# A helical minibinder against a bacterial penicillinase repressor

Target, the penicillinase repressor: MPQLKESELEVLRILWEQGPQKPAEIQEQFAWIIENGTLRSVLRGLVESGHATREKQGKAYFYRASASKRNMLSKMFRRMADVFTGGSPAELITQLVQAEKLSPDEIEQLRQIAQDEPKRPKKKQRK

Starting binder, 63 residues: SEREREEAADRQFLQAMLFADRAMTAARSVEGDTEEGRERRRLIFRAMIRYLLLMLSLLREES

A model of the two together, with the target as the first chain:
């Protein structure tokens, strides 16, 4: 899975805090100066990766965050497993427990994160 | 207020995610065939634990 860039995270922060936004509104709220072409490339990548969705209203697109903190954490966890254990989330949990004193709650939450699938079951039933 | 707490937690989560992303980039670029590379990856792993636990704790606050 490709890594998340700082600009992608900043877009997600803005969308979490402000709700659906047009590109110009997102650009105005960036913590640094971002070129319009760069911002649009970032938005395209977020939509393609499933972290954001867009909806056309009139002649403008509004972007909405579709990635939750839980989804992002699950993706990061799987990326860690790829790098450190050759792709085994269960082995990563084992290494974490050996390296850190985790509470039973923390261990269970890690197991749930490791088992998360990228959503989505279909929104519509097949007829 | 609850809204202000949620916004602060979102910022902390994203900061931790950003640092974790940078660490993962560094880890992927390190060759594992040398002792130096293996040691660097171990150090990055330990840093990643702290970011992961922070993100996990911030996720718990929403439950």
């Amino acid at each position: 899975m490709p890594q998340l860039k700082e600009s992608e995270l900043e877009v997600l922060r803005i969308l979490w805090e402000q709700g659906p936004q047009k590109p110009a509104e997102i650009q105005e709220q960036f913590a640094w100066i971002i070129e319009n072409g760069t911002l649009r490339s970032v938005l395209r990548g977020l939509v393609e990766s499933g972290h954001a969705t867009r909806e056309k209203q009139g002649k403008a697109y509004f972007y909405r965050a579709s990635a939750s903190k839980r989804n992002m954490l699950s993706k990061m966890f799987r990326r860690m497993a790829d790098v450190f254990t050759g792709g085994s989330p269960a082995e990563l949990i084992t290494q974490l427990v050996q390296a850190e004193k985790l509470s039973p709650d923390e261990i269970e939450q890690l197991r749930q994160i490791a088992q998360d699938e990228p959503k989505r079951p279909k929104k519509k039933q097949r007829k | 207020s609850e809204r202000e707490r949620e916004e602060a937690a979102d910022r902390q989560f994203l900061q931790a995610m950003l640092f974790a992303d940078r660490a993962m980039t560094a880890a992927r670029s390190v060759e594992g065939d040398t002792e130096e590379g293996r040691e660097r990856r171990r150090l990055i792993f330990r840093a990643m634990i702290r970011y992961l636990l922070l993100m996990l704790s911030l996720l718990r606050e929403e439950s």

The binder laid two helices across a mostly helical site. Helix 1 ran past the target's Leu9, Arg13 and Trp16 toward Met72, Met76 and Val83. Helix 2 covered a hydrophobic stretch around the target's Met80, Phe84 and Leu96, then continued toward Gln109 and Lys69.

All structures and outcomes here were computed, and real molecules may behave differently. Each design was made from, and compared with, the best one so far, called the parent.

## The central hydrophobic patch and its edges

Design 1 combined E7K/R41Q/F45D/M48R. The binder's Glu7 had grazed target Glu17, and its Arg41 had hydrogen-bonded to the backbone of Val83. Binder Phe45 had rested on the target's Phe84, Leu92, Gln95 and Leu96, and Met48 on Met80 and Phe84. The modelled interface deteriorated severely, leaving no reliable pose. Burying charges in a greasy patch was a likely cause, though no substitution was tested alone.

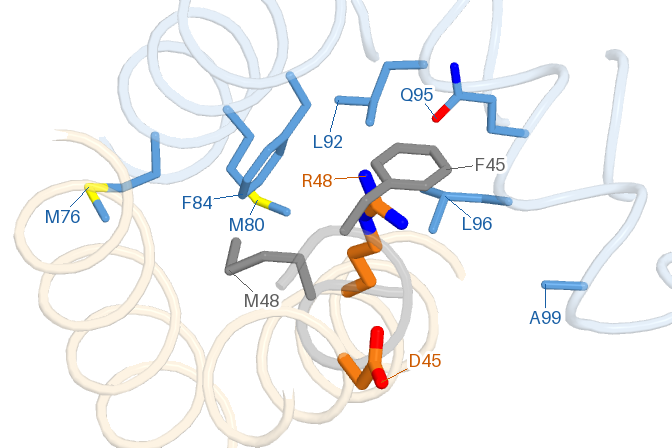
M48R and F45D near target Met80, Phe84, Leu92 and Leu96, with old side chains gray, new ones orange and target residues blue. Throughout, dashed lines are the polar contacts of just the one model drawn; some don't hold up in repeat predictions, and the text doesn't count them.

Design 2 carried M24I/L56Y. Binder Met24 had touched the target's Met76, Arg79, Met80 and Val83, and binder Leu56 its Glu106, Gln109 and Leu110. The score was essentially unchanged, so the parent stayed. Isoleucine kept all but Val83, while tyrosine shifted to Leu73, Gln109 and Ile113, apparently an even trade.

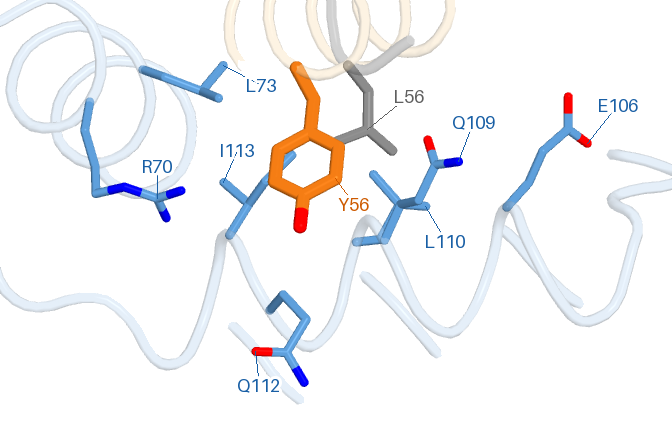
L56Y beside the target's Leu73, Gln109, Leu110 and Ile113.

Design 3, D21Q, replaced a binder aspartate that formed a salt bridge with target Arg79. The modelled interaction got stronger, and this became the parent. Glutamine lay against the target's Gln3 and Met76 and hydrogen-bonded to the backbone of Leu4. Its longer reach and its amide, which can donate hydrogen bonds, seem to have been worth more than the ion pair.

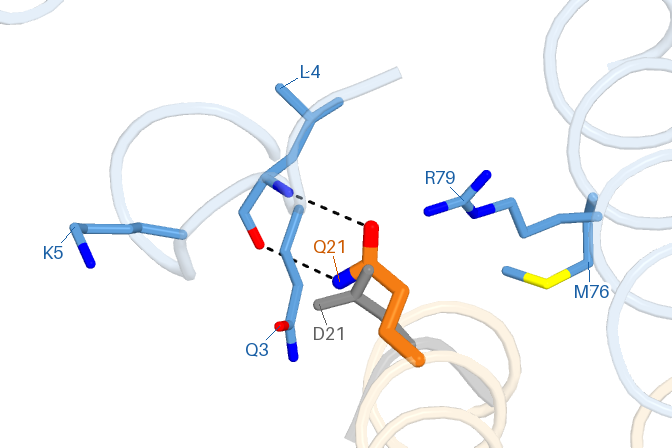
D21Q among the target's Gln3, Leu4, Met76 and Arg79.

## Around Trp16, Lys69 and Phe84 of the target

In design 4, D10T/I44V, binder Asp10 had paired with target Lys69 and touched Arg13, but sat close to the like-charged Glu17. Binder Ile44 had only brushed Phe84. Predicted binding stayed level. Threonine contacted Trp16 and hydrogen-bonded to Lys69, and valine remained peripheral. Losing a repulsion may have offset losing a salt bridge.

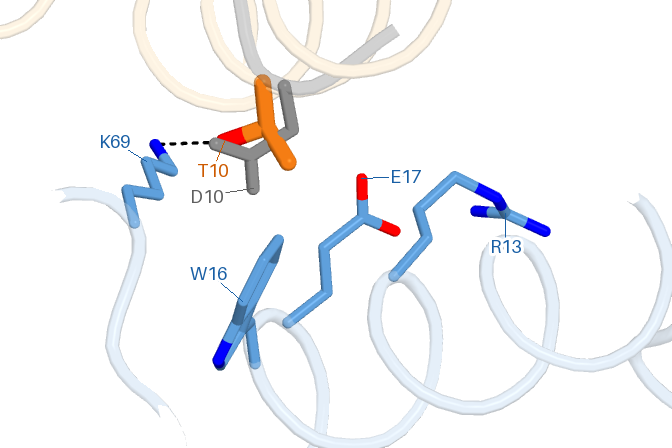
D10T with the target's Arg13, Trp16, Glu17 and Lys69.

Design 5 brought E7A/R46K/L56K/E62D. Binder Glu7 had been near target Glu17, Arg46 had skimmed Ala99, Leu56 had lain on Leu73, Gln109 and Leu110, and Glu62 had paired with Lys69. The model saw little difference. Binder Lys46 gained a salt bridge to target Glu100, and Lys56 hydrogen-bonded to Gln112 but approached the positive Arg70. The shorter Asp62 lost Lys69, so gains and losses plausibly cancelled.

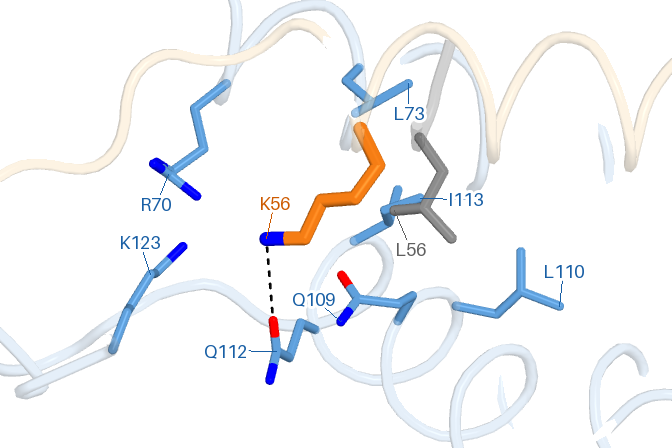
L56K near the target's Arg70, Leu73, Gln109, Gln112 and Ile113.

Design 6, F13D/M48F, altered binder Phe13, which lay along target Lys69, and Met48, which sat on Met80 and Phe84. It was far less likely to bind, by the model, and no dependable arrangement emerged. Aspartate may have removed needed nonpolar surface, or a rigid ring may not have fitted where methionine could flex.

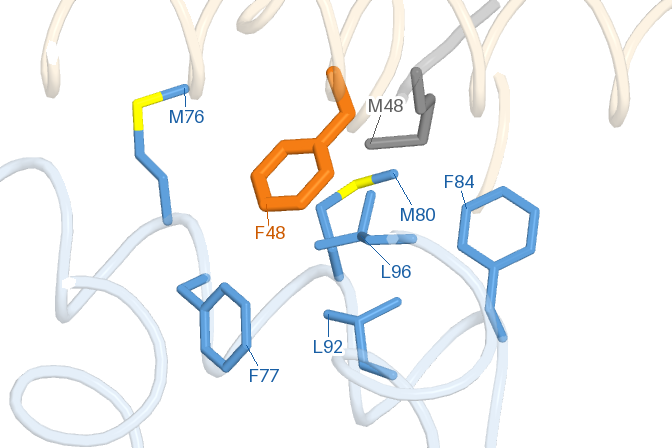
M48F beside the target's Met76, Phe77, Met80 and Phe84.

Design 7 was L14F, at a binder leucine nestled against the target's Leu9, Arg13 and Trp16. It was predicted to impair binding. The ring kept Arg13 and Trp16 and reached Met72, but lost Leu9, suggesting that leucine's branched shape suited this spot better.

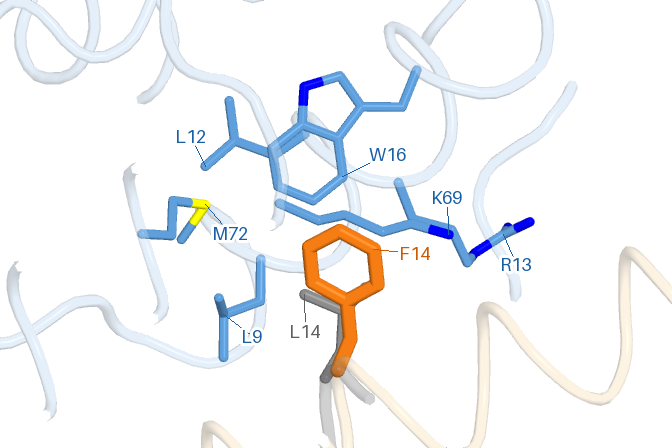
L14F among the target's Leu9, Arg13, Trp16 and Met72.

Design 8, R41V, removed the binder arginine that hydrogen-bonded to the backbone of target Val83. The modelled interaction held steady. Valine leaned on Phe84 instead, and that nonpolar contact may have compensated. The parent was still design 3.

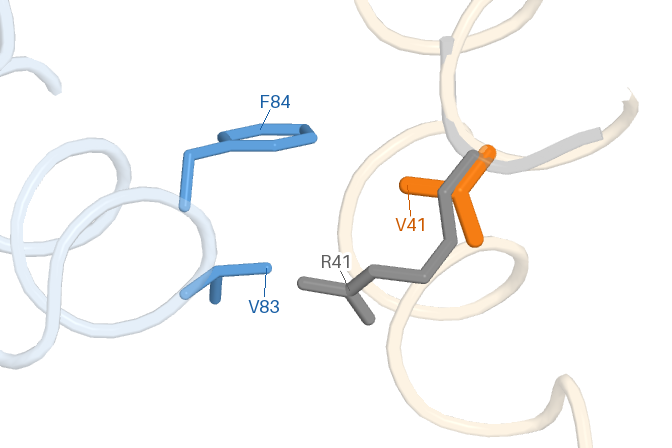
R41V next to the target's Val83 and Phe84.

Design 9 paired D10N/L56M. Binder Asp10 still lay between target Lys69 and the repelling Glu17, and Leu56 on Leu73, Gln109 and Leu110. The modelled interface improved, and both substitutions were carried forward. Asparagine hydrogen-bonded to both Glu17 and Lys69, as a neutral amide can. Methionine spread over Glu106, Gln109, Leu110 and Ile113, with a hydrogen bond from its backbone to Gln109. Either change, or both, could have been responsible.

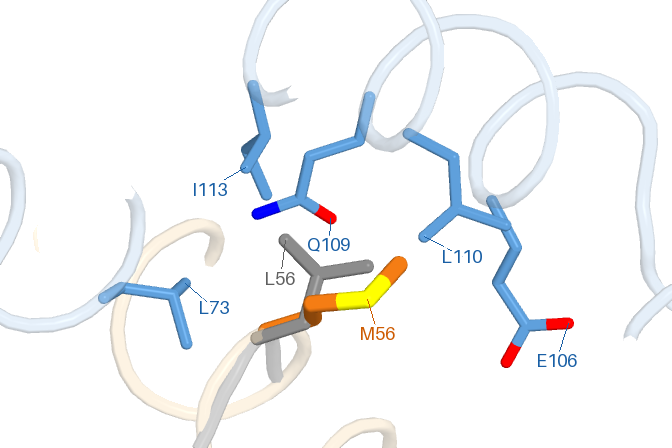
L56M with the target's Glu106, Gln109, Leu110 and Ile113.

## The target's methionines and the flanking contacts

Design 10, M17S, changed a binder methionine resting on target Met72 and Met76. The modelled interaction got weaker. Serine scarcely reached Met72, and binder Gln21 lost its hold on target Gln3. The small polar side chain probably left a gap over hydrophobic surface.

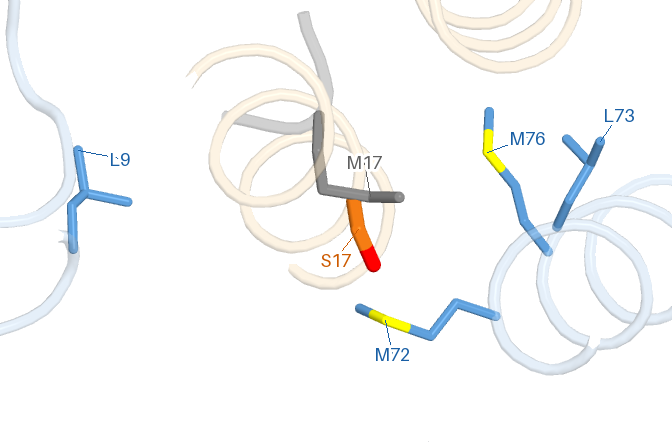
M17S near the target's Leu9, Met72 and Met76.

Design 11 was M24K/L53Y. Binder Met24 had covered the target's Met76, Arg79, Met80 and Val83, and Leu53 its Glu100 and Leu102. The result was greatly inferior by the score. Lysine left both methionines, touching Gln3, Arg79 and Val83, while tyrosine kept Leu102 and hydrogen-bonded to Glu106. A positive charge beside Arg79, in place of hydrophobic packing, seems the likelier cost, though the tyrosine may have contributed.

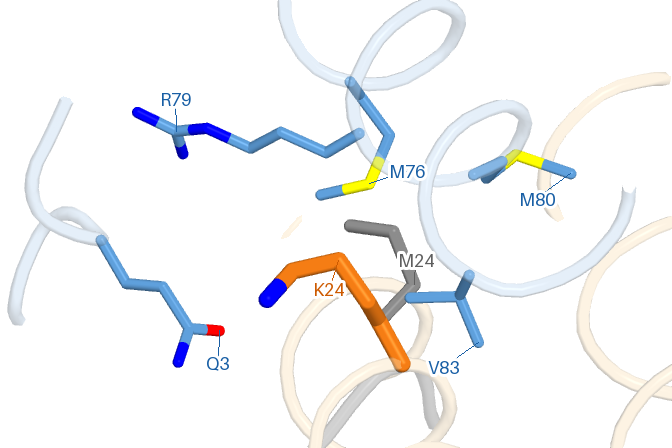
M24K among the target's Gln3, Met76, Arg79, Met80 and Val83.

In design 12, F13L/R50I, binder Phe13 had lain on target Lys69, and Arg50 had formed a salt bridge with Glu100. The modelled interface deteriorated sharply. Leucine still touched Lys69, isoleucine made no lasting contact, and binder Met17 slipped off target Met76. The smaller side chain at 13 may have changed how helix 1 sat, but these contacts do not readily explain so large a drop.

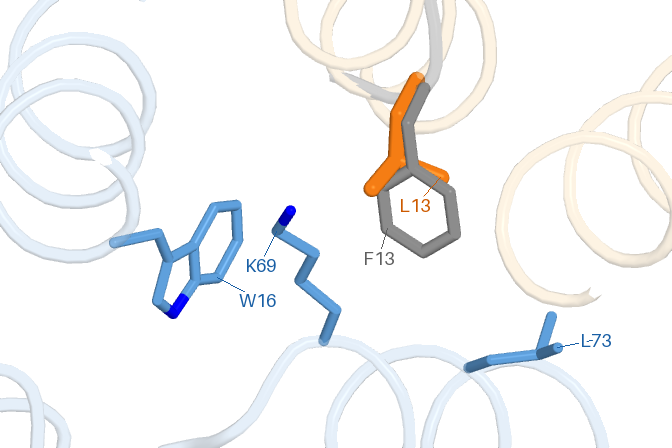
F13L beside the target's Trp16, Lys69 and Leu73.

Design 13 combined F13Y/M24N/R50S/L59M. Binder Phe13 had touched target Lys69, Met24 the patch around Met76 and Met80, Arg50 Glu100, and Leu59 the group of Lys69, Arg70 and Leu73. By the model, it was less likely to bind. Tyrosine added a hydrogen bond to the Lys69 backbone, and Met59 kept leucine's partners. Serine lost Glu100, however, and asparagine retained only Arg79, which again hinted at a need for nonpolar packing at binder position 24.

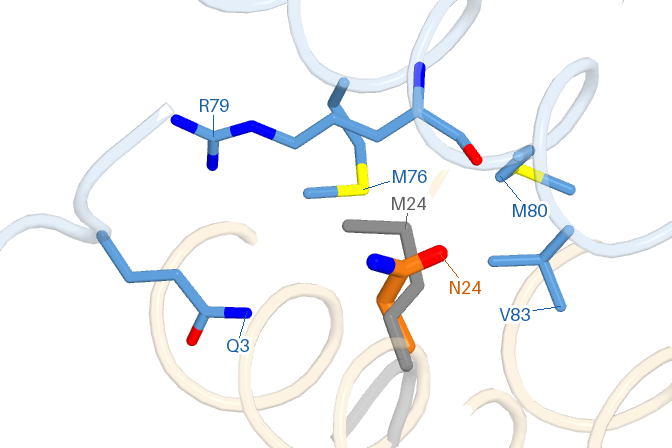
M24N near the target's Met76, Arg79, Met80 and Val83.

Design 14 carried R11Q/M24F/F45Y/R60W. Binder Arg11 had sat against the like-charged target Arg13, and Met24 on the Met76 and Met80 patch. Binder Phe45 had covered Phe84, Leu92 and Gln95, and Arg60 had hydrogen-bonded to Gln109. The modelled interaction got much weaker. Glutamine drew back from Arg13, and tryptophan lay on Gln109, Gln112 and Ile113. Binder Phe24 lost both target methionines, and Tyr45 kept only Phe84. Added bulk in the core may have pried the surfaces apart.

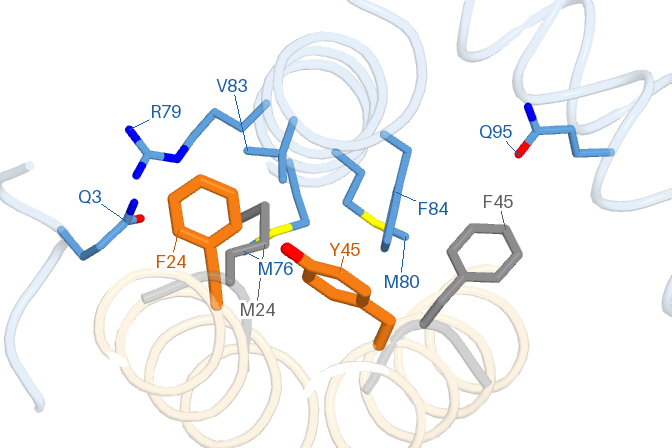
M24F and F45Y with the target's Met76, Arg79, Met80, Val83 and Phe84.

Design 15, M17F, returned to the binder methionine on target Met72 and Met76. It scored about the same and was not kept. The ring held both partners and added Leu4 and Leu9, while helix 2 lost touch with Phe77 and Ile113, perhaps evening things out.

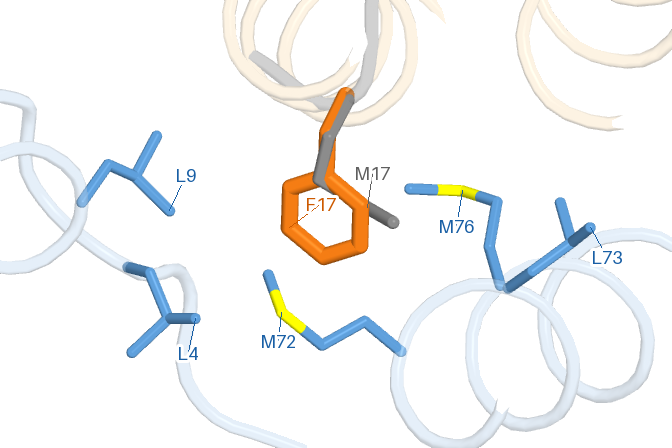
M17F among the target's Leu4, Leu9, Met72 and Met76.

## The target's N-terminus and the length of helix 2

Design 16 was T25D, at a binder threonine hydrogen-bonded to target Gln3. Predicted binding hardly moved. Aspartate made a hydrogen bond to the same residue, so either polar side chain appeared to serve.

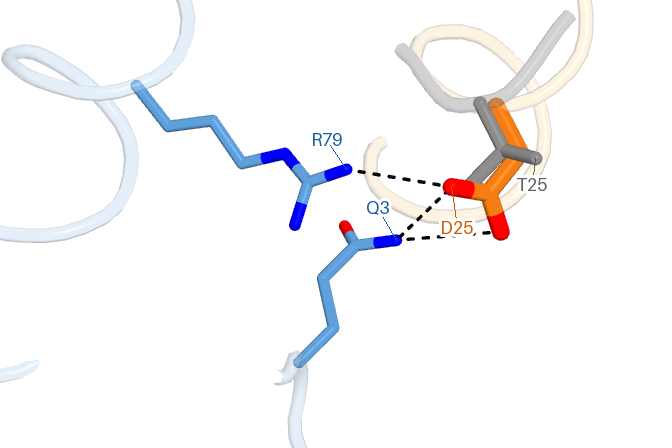
T25D near the target's Gln3 and Arg79.

Design 17 joined F13L/R41M/I49Y/M56S. Binder Phe13 had touched target Lys69, Arg41 the Val83 backbone, Ile49 Leu96 and Glu100, and Met56 the stretch from Glu106 to Ile113. The set was predicted to impair binding drastically, and the model could not place the binder with confidence. Shrinking positions 13 and 56 while enlarging 49 probably disturbed several packing sites at once.

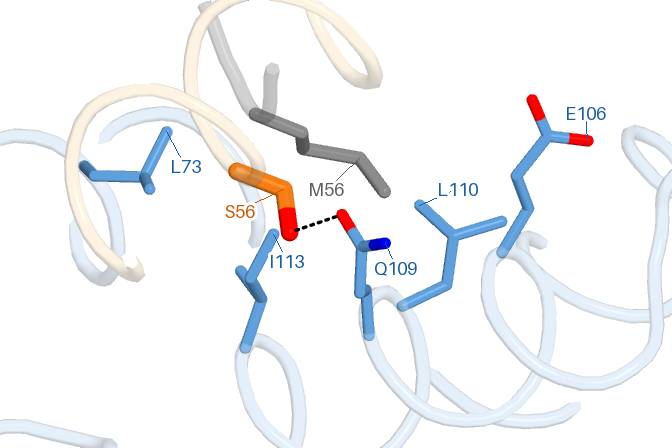
M56S beside the target's Glu106, Gln109, Leu110 and Ile113.

Design 18 paired M24I/T25D, at the binder methionine on the target's Met76 and Met80 patch and the threonine bonded to Gln3. The modelled interface was comparable to that of the parent, still design 9. Isoleucine kept Met76, Arg79 and Met80, apparently the packing that mattered, while aspartate had no stable partner this time.

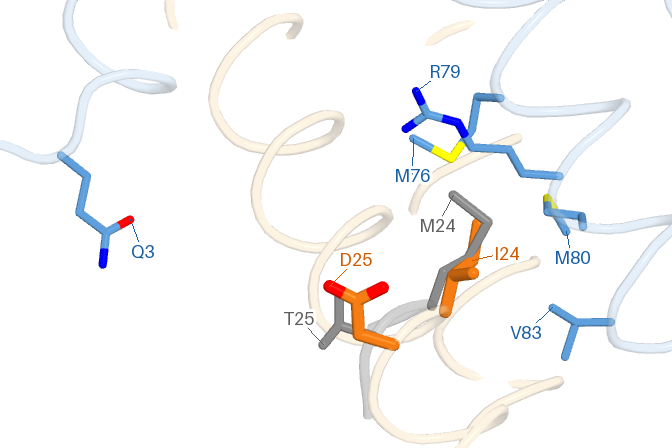
M24I and T25D with the target's Gln3, Met76, Arg79 and Met80.

Design 19 combined M17F/M24I/T25D/R50P. Binder Met17 had rested on target Met72 and Met76, Met24 on the neighbouring patch, and Thr25 on Gln3, while Arg50 had paired with Glu100. It was superior by the score, and all four substitutions were kept. Phenylalanine again added Leu4 and Leu9, isoleucine held Met76, Arg79 and Met80, and aspartate touched Gln3. Proline, which often bends a helix, had no persistent target contact. The first three substitutions had been neutral in earlier designs, so the gain could have come from their combination or from the proline; the contacts do not settle it.

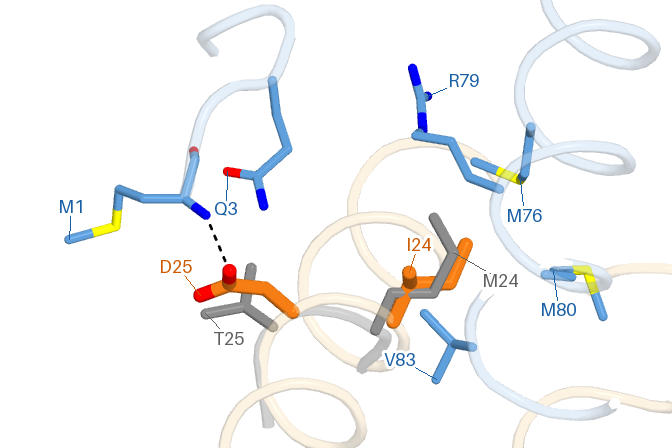
M24I and T25D near the target's Met1, Gln3, Met76, Arg79 and Met80.

## What this target asks of a binder

Design 19 was the best overall, far superior to the start by the score and with a confidently predicted interface. It carried D10N/M17F/D21Q/M24I/T25D/R50P/L56M.

Final binder: SEREREEAANRQFLQAFLFAQRAIDAARSVEGDTEEGRERRRLIFRAMIPYLLLMMSLLREES

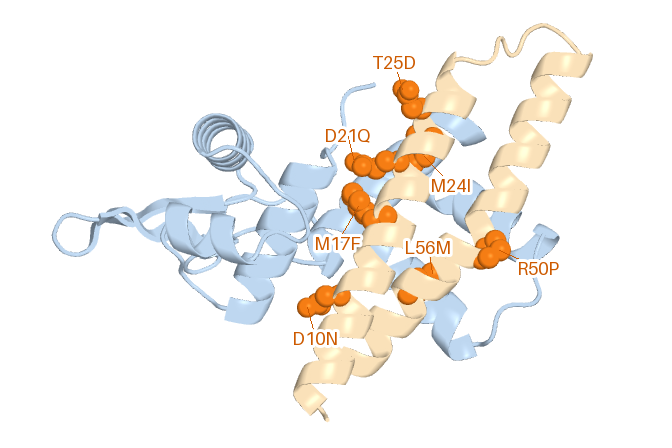
The final complex, with the target pale blue, the binder pale orange and side chains that differ from the start as orange spheres.

The predictions favor a continuous hydrophobic face. On binder helix 1, that means leucine at 14 against target Leu9 and Trp16, methionine or phenylalanine at 17 over Met72 and Met76, and methionine or isoleucine at 24 on Met76 and Met80. On helix 2, Phe45, Met48, Ile49 and Leu52 cover the target's Met80, Phe84 and Leu96. Every design that changed binder position 13, 45, 48 or 49 fared worse, though always with other substitutions, so keeping those residues is the cautious choice.

At the rim, the predictions favor neutral amides: glutamine at binder position 21 to reach the backbone of target Leu4 and, less certainly, asparagine at 10 between Glu17 and Lys69. Binder positions 25 and 41 tolerated change, as did 56, where methionine was part of an improved design. The salt bridges to target Arg79 and Glu100 appeared dispensable. The predictions argue against a small polar residue at 17 and phenylalanine at 14. From combined substitutions, they also suggest avoiding charge or extra bulk at 45 and 48, and charged, polar or aromatic side chains at 24.